Minibinder designs against a YjgF-like protein from Clonostachys

The starting design is a helical minibinder of 77 residues that lays its second helix against a YjgF-like protein from Clonostachys, with some support from its first helix. Every structure and every effect on binding described here is a computational call from a modelled interface, and none is measured.

Target sequence: MVQCQHFAYPGMGQVLLKQHCYHQSIRIGDRIEVSGQGGWDTETGEVSKDVKTQIDQIFKNIDLALKDAGGKGWSQVYRITAYYIPETQHEDLMHMCNNIKKWIPGKEPLLTCVGVAKLTMEGMFMEIEVAAHDEEGGEAARKD

Starting binder sequence: SEEEGMSEEELEERLEKAKKVSRKAIRESKSQEDKDELRYLNYMAGSMKLRDKLKLYRKTLKRVMGKEAYEEARRKA

The site combines a target helix carrying M12, V15, L16, Q19 and H20 with two loops, one running from W40 to K49 and the other holding M121 and E122. Along binder helix 2, D36, R39 and Y40 touch the target helix, R39 and N42 meet the first loop, Y43 lies between the helix and both loops, and M44 and S47 reach the second loop. From binder helix 1, R23 forms a salt bridge with target E46, and I26 rests against target T44. Each mutant is built on and compared with the reference, the best design up to that point.

Mutant 1. R39→N is predicted to weaken binding sharply. In the reference, binder R39 lies along target G11, V15, E43 and T44, and holds E43 by both a salt bridge and a hydrogen bond to its backbone. The mutant cannot be placed on the target with confidence. Asparagine is short and neutral, so it probably can neither reach E43 in the same way nor complement its charge.

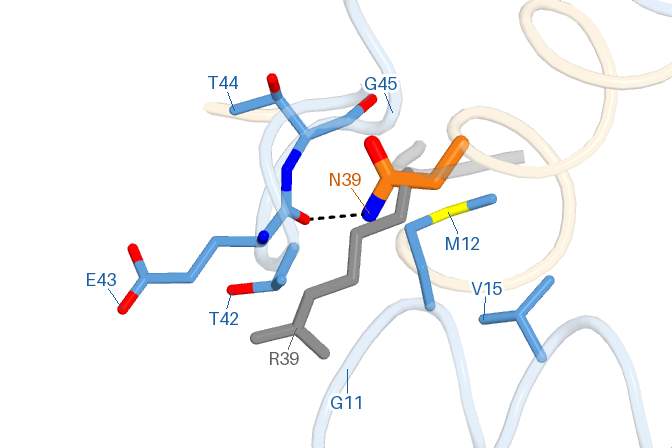
R39→N beside target V15, E43 and T44, with the old side chain in gray, the new one in orange and target residues in blue. Each close-up shows one of several predicted models, with close polar atoms joined by dashes; the text follows the consensus of the predictions, so the two can differ.

Mutant 2. Swap in N42→K + Y43→L and the design ends up a much weaker binder in the prediction, with no reliable pose. Binder N42 normally hydrogen bonds to the backbone of target T44 and touches G45 and E46. Binder Y43 sits against target M12, L16, W40, G45 and M121. Lysine may be too long for the close backbone bond, and leucine may underfill the hydrophobic patch, but their effects cannot be separated here.

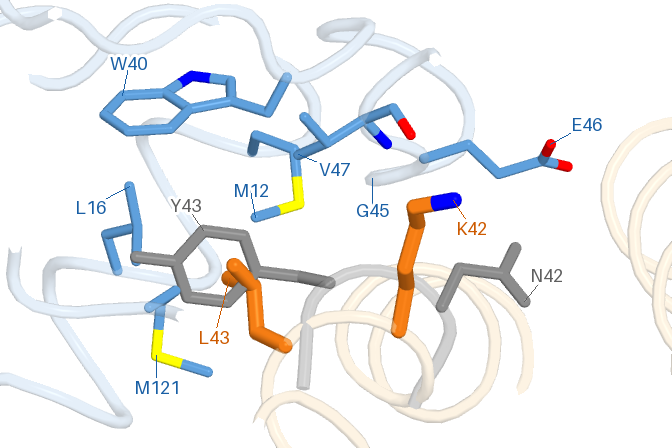
N42→K + Y43→L laid onto the reference pose, near target M12, L16, W40, G45 and E46.

Mutant 3. Given Y43→M, the model expects diminished binding. Methionine touches the same target residues as tyrosine and keeps the backbone hydrogen bond to target G45, so the contacts alone do not explain the decline. A flexible chain plausibly fills this space less snugly than a flat, rigid ring.

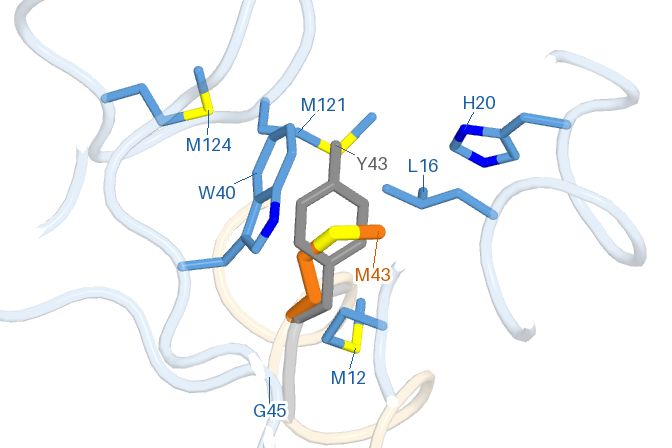
Y43→M among target M12, L16, W40, G45 and M121.

Mutant 4. R39→H greatly weakens predicted binding and leaves the binder's placement uncertain. Histidine can donate a hydrogen bond, but it is shorter than arginine and mostly uncharged at neutral pH. It is probably a poor partner for target E43 on both grounds.

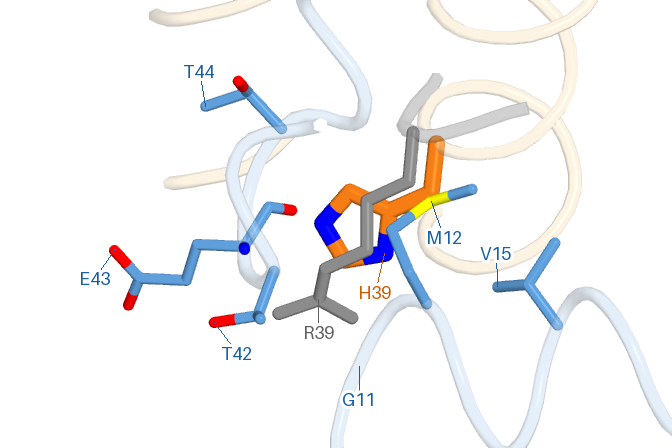
R39→H near target G11, V15, E43 and T44.

Mutant 5. With Y40→T + S47→M swapped in, the design is modelled as a far weaker binder, without a trustworthy pose. Binder Y40 covers target V15, Q19 and H20 and hydrogen bonds to H20, while binder S47 hydrogen bonds to the backbone of target E122. Threonine likely falls short of the target helix, and methionine has no hydroxyl to stand in for serine's. Either loss could be responsible.

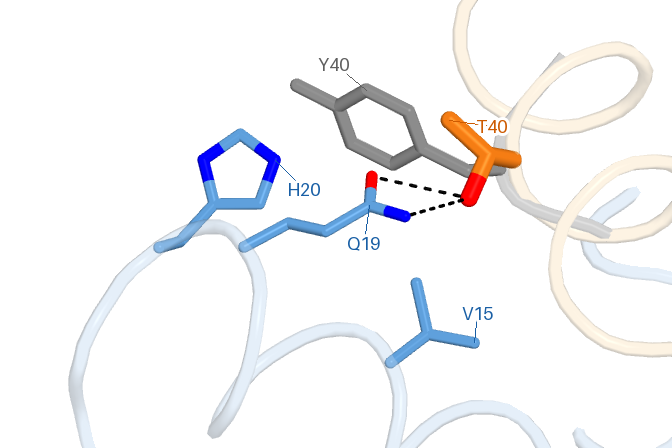
Y40→T facing target V15, Q19 and H20.

Mutant 6. Given R39→F, the expected binding is greatly diminished, and the model settles on no dependable arrangement. Phenylalanine offers ample nonpolar surface for target V15 but neither a charge nor a side-chain donor for E43. Bulk alone seems unable to do arginine's job.

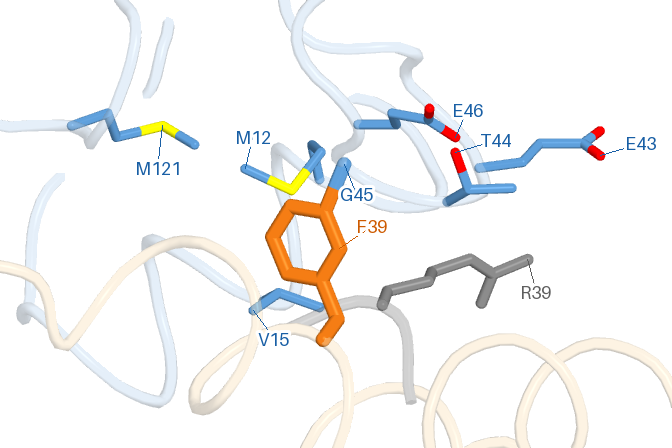
R39→F near target M12, V15, E43 and T44.

Mutant 7. L54→A is predicted to improve binding. Position 54 lies in binder helix 3, and neither leucine nor alanine makes steady contact with the target there. The contacts leave the gain unexplained, though a smaller, helix-favoring residue might change how the binder's own helices settle. This mutant becomes the reference.

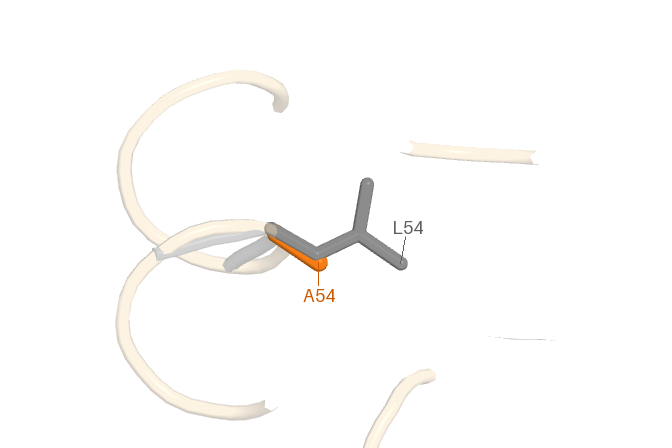
L54→A, with no target residue close enough to draw.

Mutant 8. Swap in Y43→F + L56→K and the computed result is a stronger binder. Phenylalanine keeps the ring against target M12, L16, W40, G45 and M121, and shedding the hydroxyl may suit these nonpolar neighbors. The backbone hydrogen bond to G45, absent in the reference, reappears, while a salt bridge that the reference makes between binder D36 and target K18 disappears. Position 56, in binder helix 3, has no steady target contact before or after. Neither replacement can take sole credit, and both join L54→A in the reference.

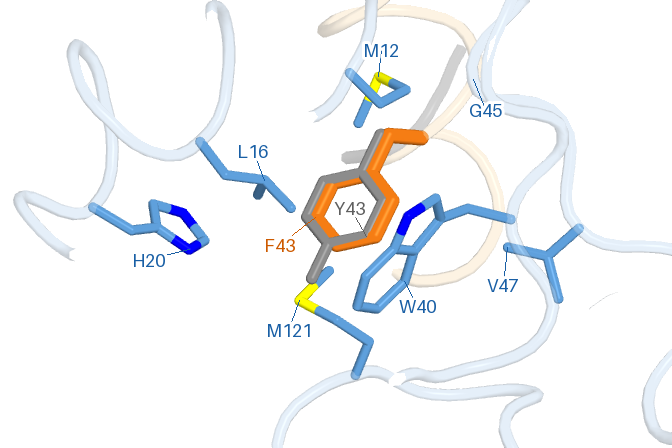
Y43→F among target M12, L16, W40, G45 and M121.

Mutant 9. Given I26→L + R39→K, the model expects much poorer binding. Leucine touches target T44 as isoleucine does. Lysine stays against target V15, E43 and T44 but loses the G11 contact, the salt bridge and the hydrogen bond to the E43 backbone. Position 39 is therefore the likelier cause, although the pair is not separated. Positive charge seems insufficient without the reach and multiple donors of arginine's guanidinium group.

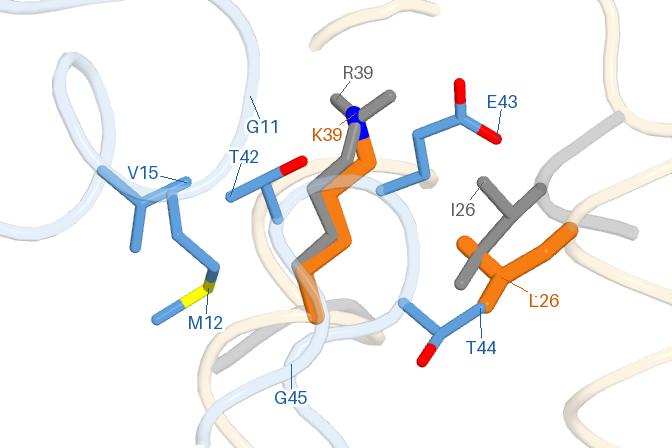
I26→L + R39→K near target G11, V15, E43 and T44.

Mutant 10. R39→W + Y40→H weakens predicted binding severely, and the pose becomes unreliable. Tryptophan puts a large neutral ring where arginine pairs with target E43, and histidine offers less reach than tyrosine toward target Q19 and H20. The earlier single replacements suggest that losing R39 could be enough, so this says little about H40 in the binder.

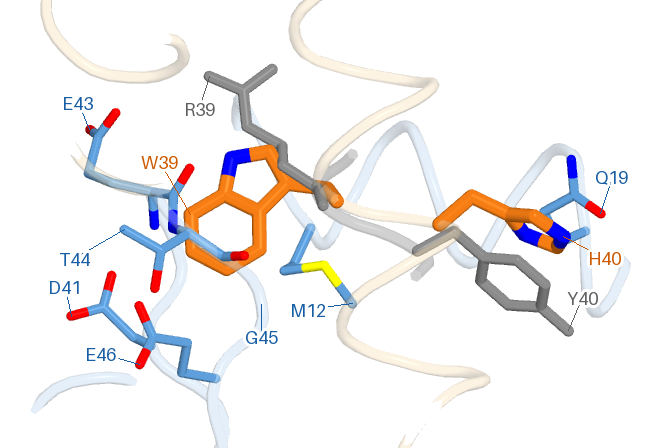
R39→W + Y40→H laid onto the reference pose, near target Q19, E43 and T44.

Mutant 11. Swap in F43→M and the prediction is a weaker binder. Methionine keeps target M12, L16, W40 and the backbone bond to G45 but loses M121, while binder R39 gains a contact with M12. Methionine also does worse in mutant 3, where it still touches M121, so the missing ring is the more consistent explanation.

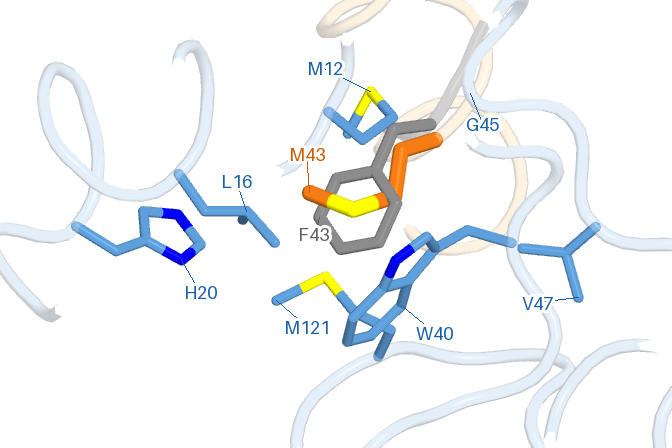
F43→M among target M12, L16, W40, G45 and M121.

Mutant 12. Given R39→L + N42→Y, expected binding falls steeply, with no convincing placement of the binder. Leucine cannot form arginine's polar bonds to target E43, and tyrosine is bulky for the spot where asparagine meets the T44 backbone. The pair probably removes much of the grip on this loop, though the share due to position 42 is unknown.

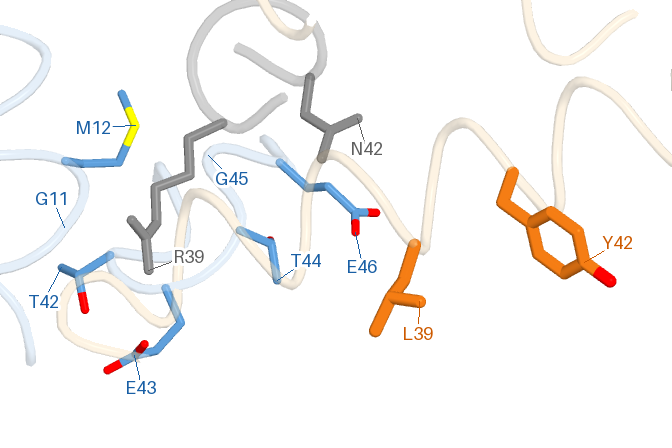
R39→L + N42→Y laid onto the reference pose, near target E43, T44, G45 and E46.

Mutant 13. K53→A improves binding in the prediction. This helix 3 position has no steady target contact with either side chain, but elsewhere binder E16, in helix 1, gains a salt bridge with target K49. A small shift in the binder's helices could connect the two changes, though that is only an inference. The replacement is carried into the reference.

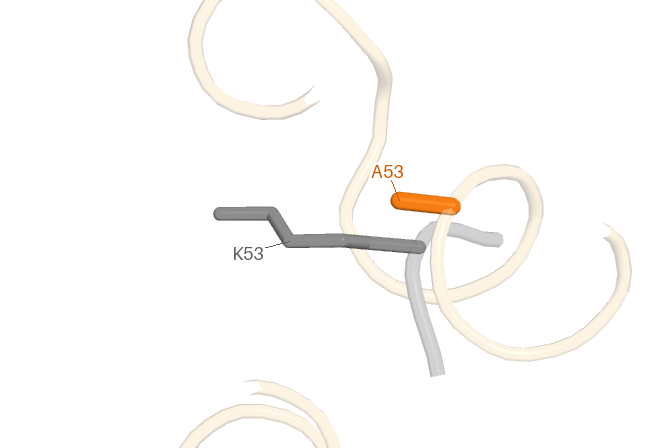
K53→A, with no target residue near enough to be shown.

Mutant 14. Swap in Y40→Q + S47→K and the design comes out as a weaker binder in the model. Glutamine keeps target V15, Q19 and the hydrogen bond to H20 but no longer lies against H20, which binder F43 and M44 now touch. Lysine trades serine's bond to the target E122 backbone for one to the T120 backbone and also touches M121. The new contacts apparently do not make up for the old ones, and either replacement may be the cause.

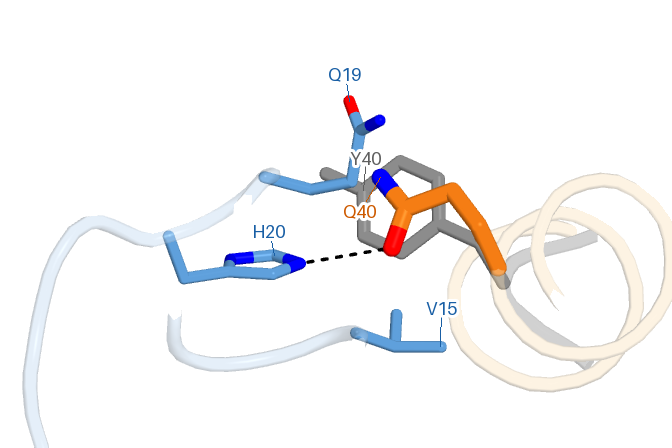
Y40→Q facing target V15, Q19 and H20.

Mutant 15. Given F43→Q, the model expects binding to be greatly diminished. Glutamine still touches target M12, G45 and M121 but loses L16 and W40, while binder R39 picks up M12. A polar amide probably both underfills this hydrophobic patch and is costly to bury, which fits a larger decline than with methionine.

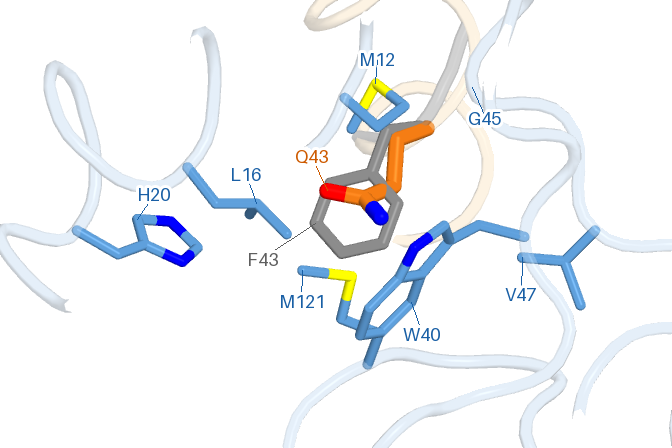
F43→Q among target M12, L16, W40, G45 and M121.

Mutant 16. K19→R has essentially no predicted effect on binding. Binder K19, in helix 1, only grazes target E46, and arginine brings its positive charge near the like-charged target K49. The salt bridge from binder E16 to K49 is lost, and binder R23 takes over from I26 in touching target T44. This edge of the interface appears to tolerate some rearrangement, and the reference keeps K19.

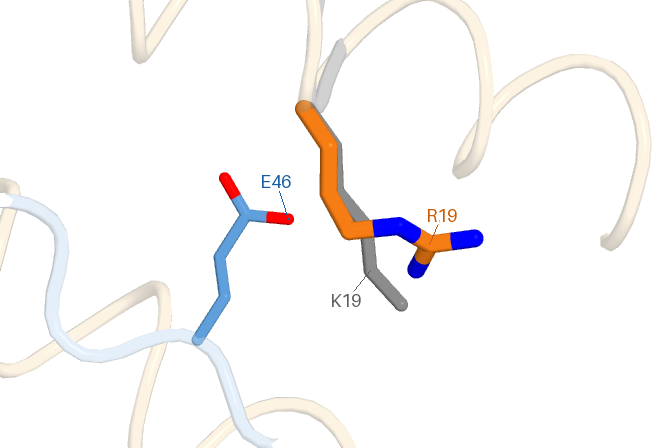
K19→R beside target E46.

The best design overall is mutant 13, which carries Y43→F + K53→A + L54→A + L56→K. It is predicted to bind far better than the starting design, and its interface is modelled with confidence.

Final binder sequence: SEEEGMSEEELEERLEKAKKVSRKAIRESKSQEDKDELRYLNFMAGSMKLRDAAKKYRKTLKRVMGKEAYEEARRKA

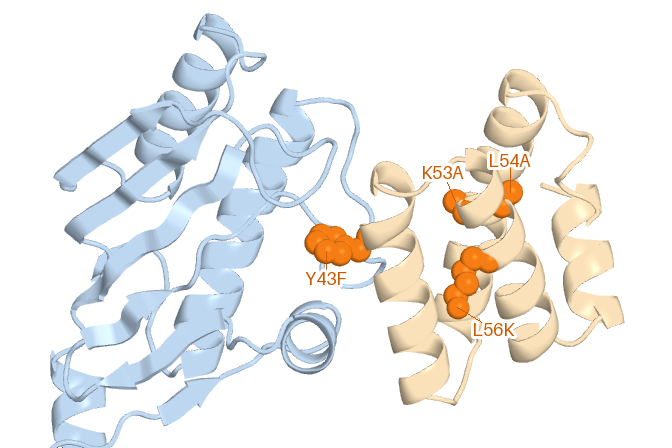
The whole final complex, with the target in pale blue, the binder in pale orange and the side chains that differ from the start as orange spheres.

Against this target, the predictions favor an interface carried by binder helix 2, above all by positions 39 and 43. Position 39 calls for arginine, which engages both the charge and the backbone of target E43. Every mutant lacking it fares far worse, including the one with lysine. Position 43 calls for an aromatic ring against target M12, L16, W40 and M121. The best design uses phenylalanine, while methionine is disfavored and glutamine strongly so.

The predictions also support keeping binder Y40 against target H20, and the compact polar N42 and S47 at the backbones of target T44 and E122, though these are changed only in pairs. At the edge, binder R23 and E16 complement target E46 and K49, but their contributions are not tested directly. Away from the interface, alanine is favored at binder positions 53 and 54, and lysine at 56 is supported only alongside F43. Further changes look more promising in helix 3 than at the central contacts, where the things to avoid are losing the arginine, losing the ring, and putting a polar amide into the hydrophobic patch.